Minibinder substitutions against a Fervidobacterium PHA_gran_rgn protein

The target was the putative polyhydroxyalkanoic acid system protein (PHA_gran_rgn) from Fervidobacterium.

Target sequence, possibly a single domain of the protein: MVITKEYSHSFDRKKIFTIMEREMEPYIKKYGVKLFRTDEYSYSAKVGFFGSGKVRVLEDKIVITIDSPFLNSSNKAKVESEMDKYVQKLFQQVLED

Starting minibinder sequence: SAFDSLPAIFKILSLWGEVQRALAEGGDKEYYKRLLRELVKKFRDFVREEYKDTDPAEGERLIAEAKEYAAETEAEID

Predicted structure:
């Protein structure tokens, strides 16, 4: 199943992207994520058979797409809630830097 | 419920991380194969529970695909 979400912001996208990279590093290693830089402020990611994703940091929003066999109609809302929590924490860190 | 599935997802992804590190280090082939079998087993158990009330046929299809992925990965070790 594919989930796409957009998150509006008014921050410097370079600052968002720098903090995002820093905070994701331990999880990338822990979960064996393969990252591919696809643009100055964009990644694609792959976790073997278990999923893929894209993050695009635009001037006024972040666009996150995930696709995984772990995702289905029964857990979609909870997964979206966890995505929202992650982005909220990211924005809070941008504010505090 | 869907909420309870997140810890199981992260355990399976963590095991995948162990498989990737073992692959990168060029370790014992039997150790790597054992990790892949455990990964498929845990994925199977997750999918059977998660899809049992909504789409069990899709669950079995995903399990079969995961087994094929693991078999292809084992063949590439050599």
């Amino acid at each position: 199943m594919v989930i796409t979400k957009e998150y509006s912001h008014s921050f410097d996208r370079k600052k968002i992207f720098t903090i995002m990279e820093r905070e994701m590093e331990p999880y990338i290693k822990k979960y064996g994520v393969k990252l591919f830089r696809t643009d100055e402020y964009s990644y694609s990611a792959k976790v073997g058979f278990f999923g893929s994703g894209k993050v695009r940091v635009l001037e006024d929003k972040i666009v996150i797409t995930i696709d995984s066999p772990f995702l289905n109609s029964s857990n979609k809302a909870k997964v979206e809630s966890e995505m929202d929590k992650y982005v909220q924490k990211l924005f809070q860190q941008v504010l505090e830097d | 419920s869907a909420f309870d599935s997140l810890p199981a997802i992260f355990k399976i992804l963590s095991l995948w991380g162990e498989v990737q590190r073992a692959l990168a280090e060029g370790g014992d082939k039997e150790y790597y194969k054992r990790l892949l079998r455990e990964l498929v087993k845990k994925f199977r158990d997750f999918v059977r529970e998660e899809y049992k009330d909504t789409d069990p046929a899709e669950g079995e299809r995903l399990i079969a695909e995961a087994k094929e992925y693991a078999a292809e990965t084992e063949a590439e070790i050599d």

Binding was never measured, and all structures and outcomes described here are computational predictions.

The first design changed binder isoleucine 9 to phenylalanine and phenylalanine 43 to glycine. Predicted affinity fell sharply relative to the starting sequence, which remained the parent, the best design so far and the basis for the next. In the parent, Ile9 on helix 1 lay against target Phe70, and Phe43 on helix 2 sat among target Phe49, Phe50, Pro69 and Phe70. The variant could not be placed reliably on the target. Glycine removes the ring from that hydrophobic cluster and tends to destabilize helices, making it a likely cause, although the two substitutions were not separated.

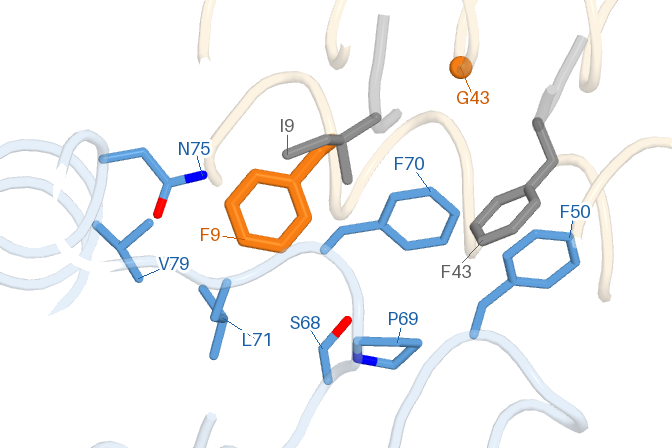
Phenylalanine 43 to glycine and isoleucine 9 to phenylalanine, with old side chains in gray, new ones in orange and target residues, including Phe50, Pro69 and Phe70, in blue. Dashes in these pictures mark polar contacts in a single prediction; the text goes by what most predictions agree on, which may be fewer bonds.

The next design changed phenylalanine 3 to glutamate and phenylalanine 43 to lysine. The modelled outcome for engagement of the target was a large loss. Binder Phe3, in a loop, had only grazed target Lys78, whereas Phe43 had been central to the hydrophobic contact. No dependable complex emerged for the variant. The cost of burying a charged lysine among the target's aromatic rings seemed the more probable explanation.

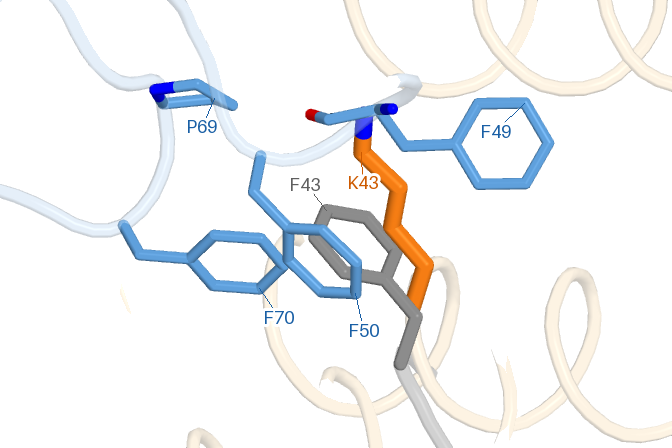
Phenylalanine 43 to lysine, beside target Phe49, Phe50, Pro69 and Phe70.

Isoleucine 12 to lysine was paired with tyrosine 51 to phenylalanine. The computed verdict was a severely impaired binder. In the parent, Ile12 on helix 1 contacted target Phe50 and Phe70, and Tyr51 on helix 2 formed a hydrogen bond to the backbone of target Pro69. The variant's position on the target was uncertain. Either substitution could have been costly, since lysine brings charge to a nonpolar surface and phenylalanine lacks tyrosine's hydrogen-bonding hydroxyl.

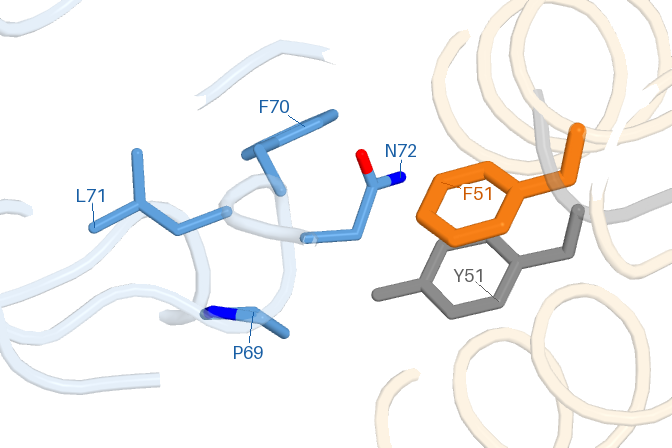
Tyrosine 51 to phenylalanine, with target Pro69, Phe70, Leu71 and Asn72.

Carrying isoleucine 12 to phenylalanine and glutamate 50 to leucine, the binder was predicted to bind far more weakly than the parent. Ile12 had fitted against target Phe50 and Phe70, while Glu50 on helix 2 had hydrogen-bonded to target Ser74. The new contacts could not be read because no arrangement was convincing. A rigid ring may have been too bulky at position 12 despite being hydrophobic, and a leucine side chain could not replace the polar bond at position 50.

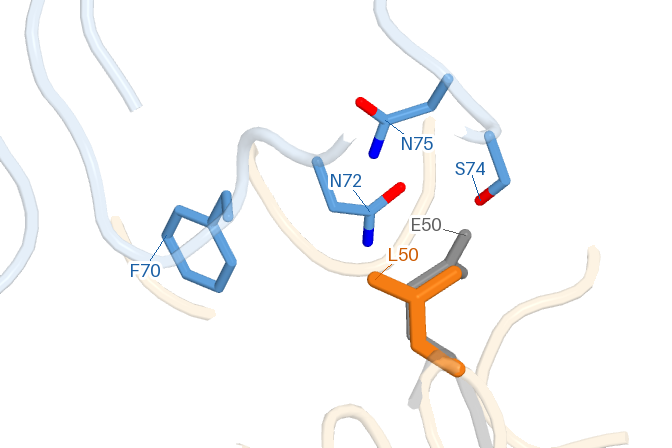
Glutamate 50 to leucine, with the variant superimposed on the parent's pose near target Asn72, Ser74 and Asn75.

Another design changed isoleucine 9 to leucine and leucine 39 to isoleucine. Predicted affinity dropped steeply. The parent's Ile9 had rested on target Phe70, and its Leu39, on helix 2, on target Phe50, but the variant had no well-defined binding mode. Both substitutions preserve size and hydrophobicity and only move a branch point, which suggested that exact shape mattered at one or both positions.

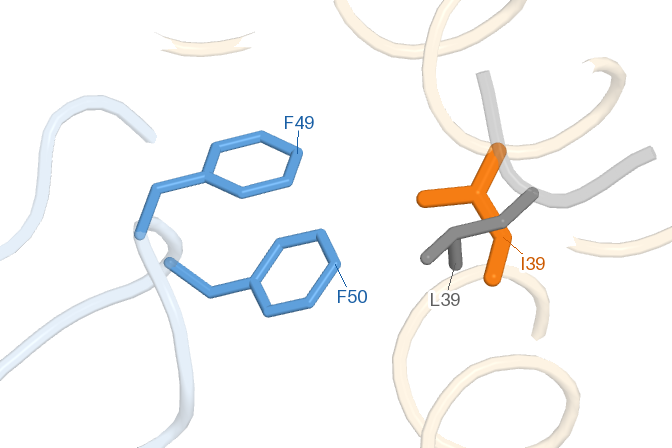
Leucine 39 to isoleucine, next to target Phe49 and Phe50.

For leucine 13 to asparagine with glutamate 50 to isoleucine, the predicted result was a large loss of target engagement. Binder Leu13 on helix 1 had touched the rings of target Tyr31, Phe50 and Phe70, and Glu50 had bonded to target Ser74. Again the variant gave no trustworthy complex. The pair put a polar amide in an aromatic setting and a hydrocarbon in a polar one, and either mismatch might have been enough.

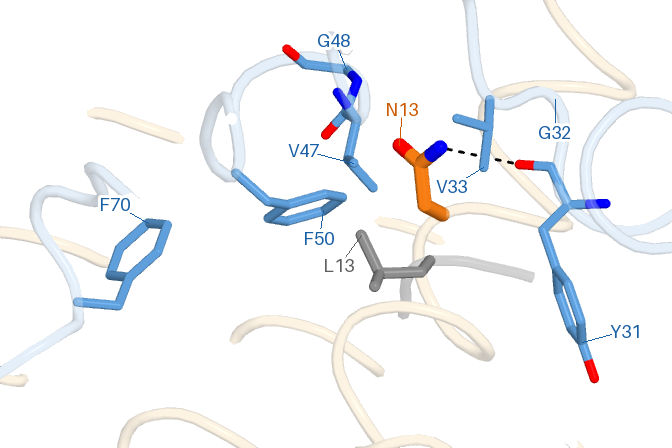
Leucine 13 to asparagine, among target residues including Tyr31, Phe50 and Phe70.

Leucine 23 to lysine was combined with glutamate 50 to glutamine. The verdict from the prediction was an improved binder, and this design became the parent. Position 23, on helix 1, had no persistent contact with the target before or after. Gln50 kept the hydrogen bond to target Ser74 and also settled against target Asn72, forming hydrogen bonds with it that included a backbone interaction. Elsewhere, binder Arg21 gained a hydrogen bond to the backbone of target Lys30. Glutamine can both donate and accept hydrogen bonds, which plausibly suited this polar target loop, though an indirect contribution from Lys23 could not be excluded.

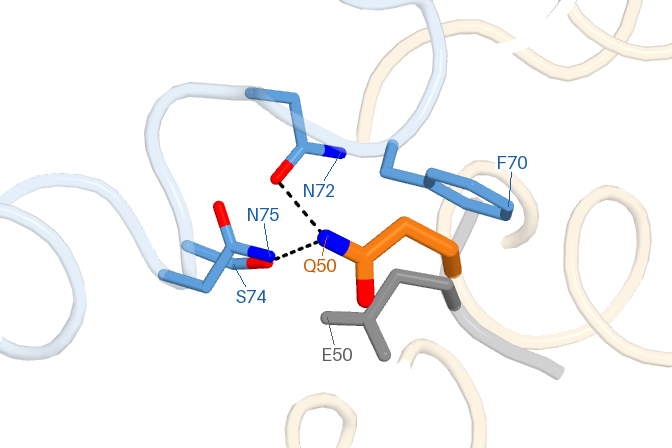
Glutamate 50 to glutamine, with target Phe70, Asn72, Ser74 and Asn75.

With isoleucine 12 to leucine and phenylalanine 43 to isoleucine, the binder was greatly impaired in modelled binding relative to its new parent. Leu12 still met target Phe50 and Phe70, but Ile43 reached only target Phe49 and Phe70, giving up Phe50 and Pro69. Helix 1 also suffered: binder Phe10 left target Tyr31, Leu13 left target Phe70, and Trp16 lost its hydrogen bond to the backbone of target Gly32. A smaller residue at 43, a reshaped one at 12, or both may have altered how the binder was seated.

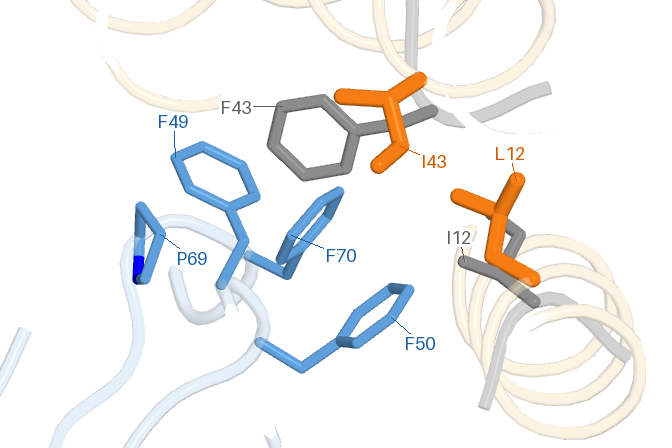
Phenylalanine 43 to isoleucine and isoleucine 12 to leucine, with target Phe49, Phe50, Pro69 and Phe70.

On helix 3, a design changed leucine 62 to asparagine and alanine 66 to glutamate. Its predicted affinity went down by a wide margin. Asn62 still contacted target Pro69 and Glu66 still contacted target Phe49, so the pairings alone did not explain the result. The likely difficulty was chemical, since an amide and a carboxylate would shed water against these nonpolar side chains without gaining hydrogen bonds in return.

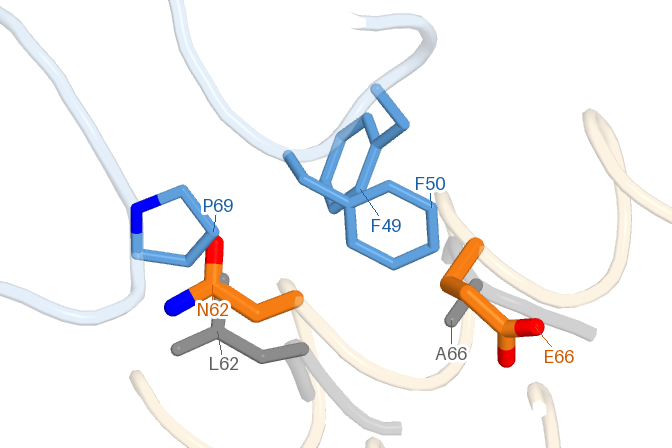
Leucine 62 to asparagine and alanine 66 to glutamate, near target Phe49, Phe50 and Pro69.

Changing serine 5 to alanine and arginine 21 to tyrosine, both on helix 1, produced a loss in computed engagement. Ser5 had hydrogen-bonded to target Asn75, which Ala5 scarcely reached. Arg21 had bonded to the backbone of target Lys29 and Lys30, whereas Tyr21 made no lasting contact. Binder Gln50 also stopped packing against target Asn72. The loss probably reflected the removal of these polar anchors, in unknown shares.

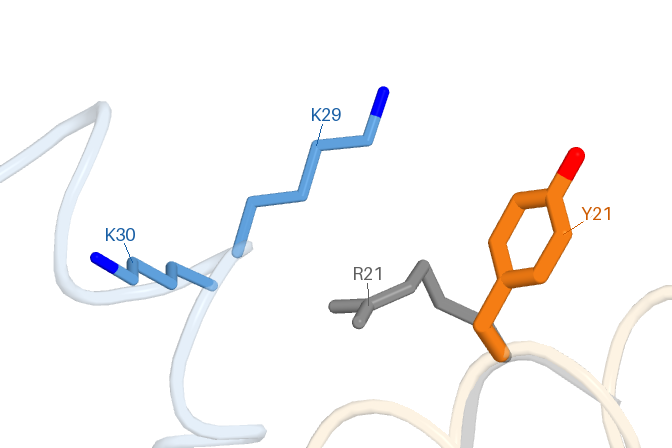
Arginine 21 to tyrosine, beside target Lys29 and Lys30.

Serine 5 to aspartate came with glutamate 65 to glutamine. The prediction returned an impaired binder. Asp5 retained the hydrogen bond to target Asn75 and added packing against it, and Gln65 on helix 3 lay on target Phe49 as glutamate had. However, binder Gln50 lost its backbone hydrogen bond with target Asn72, and neither Gln50 nor Tyr51 packed against that residue any longer. Closer contact at target Asn75 may have come at the expense of the rest of the loop.

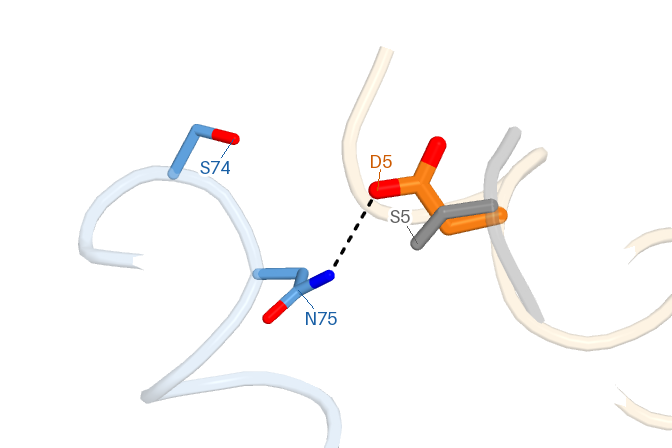
Serine 5 to aspartate, with target Ser74 and Asn75.

Carrying leucine 39 to phenylalanine and phenylalanine 43 to tyrosine, the binder was expected to bind much less well than the parent. Phe39 added target Phe49 to the existing contact with Phe50, and binder Tyr51 gained packing against target Pro69. Tyr43, though, lost target Phe50 and Pro69. Binder Gln50 lost its packing and backbone bond with target Asn72, along with its bond to Ser74. The added ring and hydroxyl may have crowded the hydrophobic cluster and displaced helix 2.

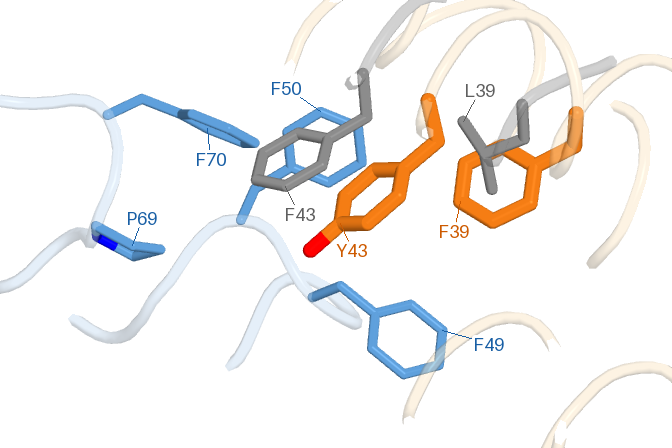
Phenylalanine 43 to tyrosine and leucine 39 to phenylalanine, with target Phe49, Phe50, Pro69 and Phe70.

One design combined leucine 6 to phenylalanine, isoleucine 9 to leucine, glutamine 50 to alanine and leucine 62 to proline. Predicted affinity decreased greatly. In the parent, Leu6 on helix 1 lay against target Lys78 and Glu82, Ile9 against target Phe70 and Leu62 against target Pro69, while Gln50 held target Asn72 and Ser74. The variant could not be positioned with any certainty. Alanine removes the hydrogen-bonding amide and proline could distort helix 3, but no single cause could be assigned.

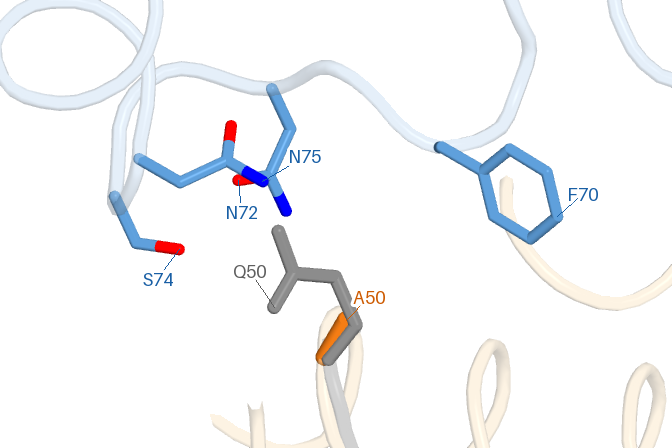
Glutamine 50 to alanine, with the variant overlaid on the parent's pose beside target Asn72, Ser74 and Asn75.

The outcome of phenylalanine 10 to lysine with alanine 66 to leucine was an improvement in predicted engagement, and this design became the parent. On helix 1, Phe10 had leaned on target Tyr31, which Lys10 only brushed. Leu66 reached both target Phe49 and Phe50, where alanine had met only Phe49, and binder Thr54 gained a hydrogen bond to target Asn72. Fuller nonpolar packing at 66 was a reasonable explanation, consistent with the poor showing of glutamate there, although neither substitution was tested alone. The ring at position 10 appeared dispensable in this combination.

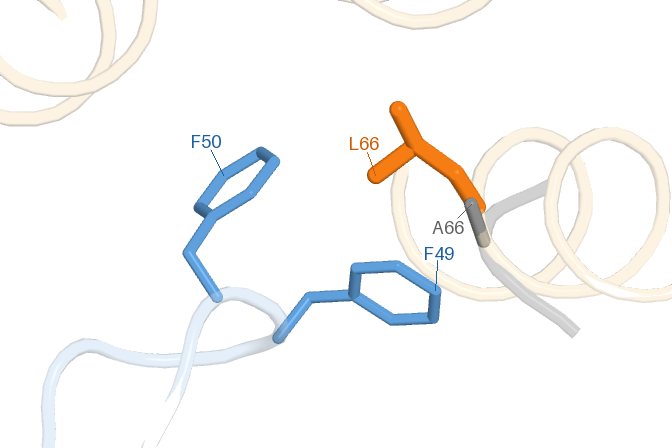
Alanine 66 to leucine, next to target Phe49 and Phe50.

Leucine 13 to phenylalanine was then paired with tyrosine 69 to glutamine. The modelled verdict was a much weaker binder. Phe13 kept leucine's target partners, Tyr31, Phe50 and Phe70, while Gln69 on helix 3 kept target Phe49 but lost Gly48. Farther away, binder Ser5 lost its bond to target Asn75, Leu6 its contact with target Glu82, and Gln50 its backbone bond with target Asn72. Extra bulk at 13 may have shifted the binder, and a polar amide at 69 may have been a poor neighbour for an aromatic ring.

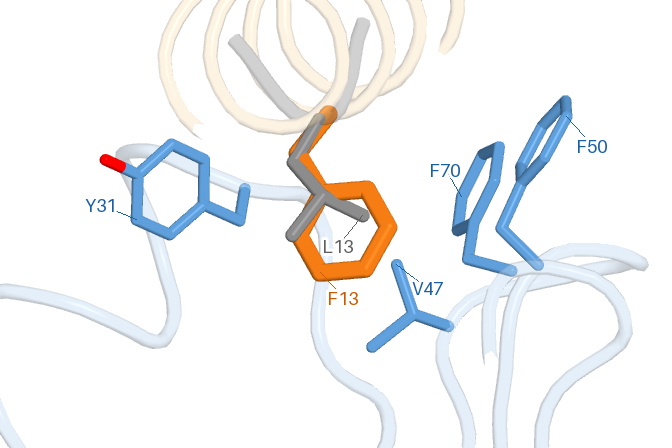
Leucine 13 to phenylalanine, among target Tyr31, Val47, Phe50 and Phe70.

With lysine 11 to arginine, glutamate 65 to arginine, tyrosine 69 to methionine and threonine 73 to methionine, the binder improved on the parent in predicted binding, and all four substitutions were kept. Positions 11 on helix 1 and 73 on helix 3 had no consistent target contact in either design. Arg65 and Met69 both stayed against target Phe49, and Met69 gave up target Gly48, so the contacts did not account for the gain. Arginine and methionine often interact well with aromatic rings, which may have helped. The result also suggested that losing target Gly48 had not been the main problem in the Gln69 design.

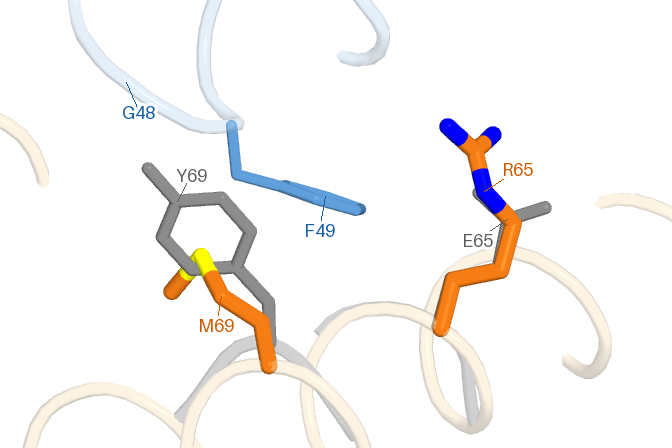
Tyrosine 69 to methionine and glutamate 65 to arginine, with target Gly48 and Phe49.

That design was the best overall, with a confidently modelled interface and predicted binding far better than at the start. It carried the new residues Lys10, Arg11, Lys23, Gln50, Arg65, Leu66, Met69 and Met73.

Final sequence: SAFDSLPAIKRILSLWGEVQRAKAEGGDKEYYKRLLRELVKKFRDFVREQYKDTDPAEGERLIARLKEMAAEMEAEID

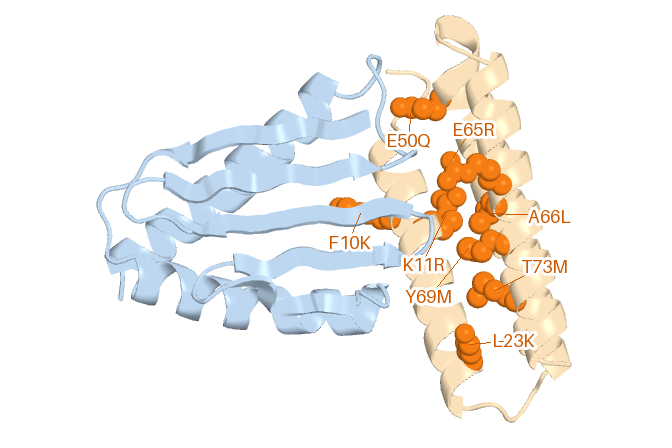
The whole final complex, with the target in pale blue, the binder in pale orange and side chains that differ from the start as orange spheres.

The predictions favored a closely fitted hydrophobic surface over target Phe49, Phe50, Pro69 and Phe70. The binder supplied it with Ile9, Ile12, Leu13 and Trp16 on helix 1, Leu39, Phe43 and Phe46 on helix 2, and Leu62 and Leu66 on helix 3. The side near target Phe49 left room for change, accepting leucine at 66 and long, flexible arginine and methionine at 65 and 69. Around this centre, the favored side chains were polar. Binder Gln50 bonded to target Asn72, Ser74 and Asn75, supported along the same loop by binder Ser5, Tyr51 and Thr54. Binder Arg21 held the backbone of target Lys29 and Lys30, and binder Asp4 formed a salt bridge with target Lys78, against which binder Leu6 also packed.

Because substitutions always came in groups, the preferences at individual positions remained inferences. The predictions argued for keeping phenylalanine at binder position 43 and a hydrogen-bonding amide at 50. They argued against charged or polar side chains at 12, 13, 62 and 66, against extra bulk or altered branching at 9, 12, 13 and 39, and against changes that loosened the binder's hold on the target loop around Asn72.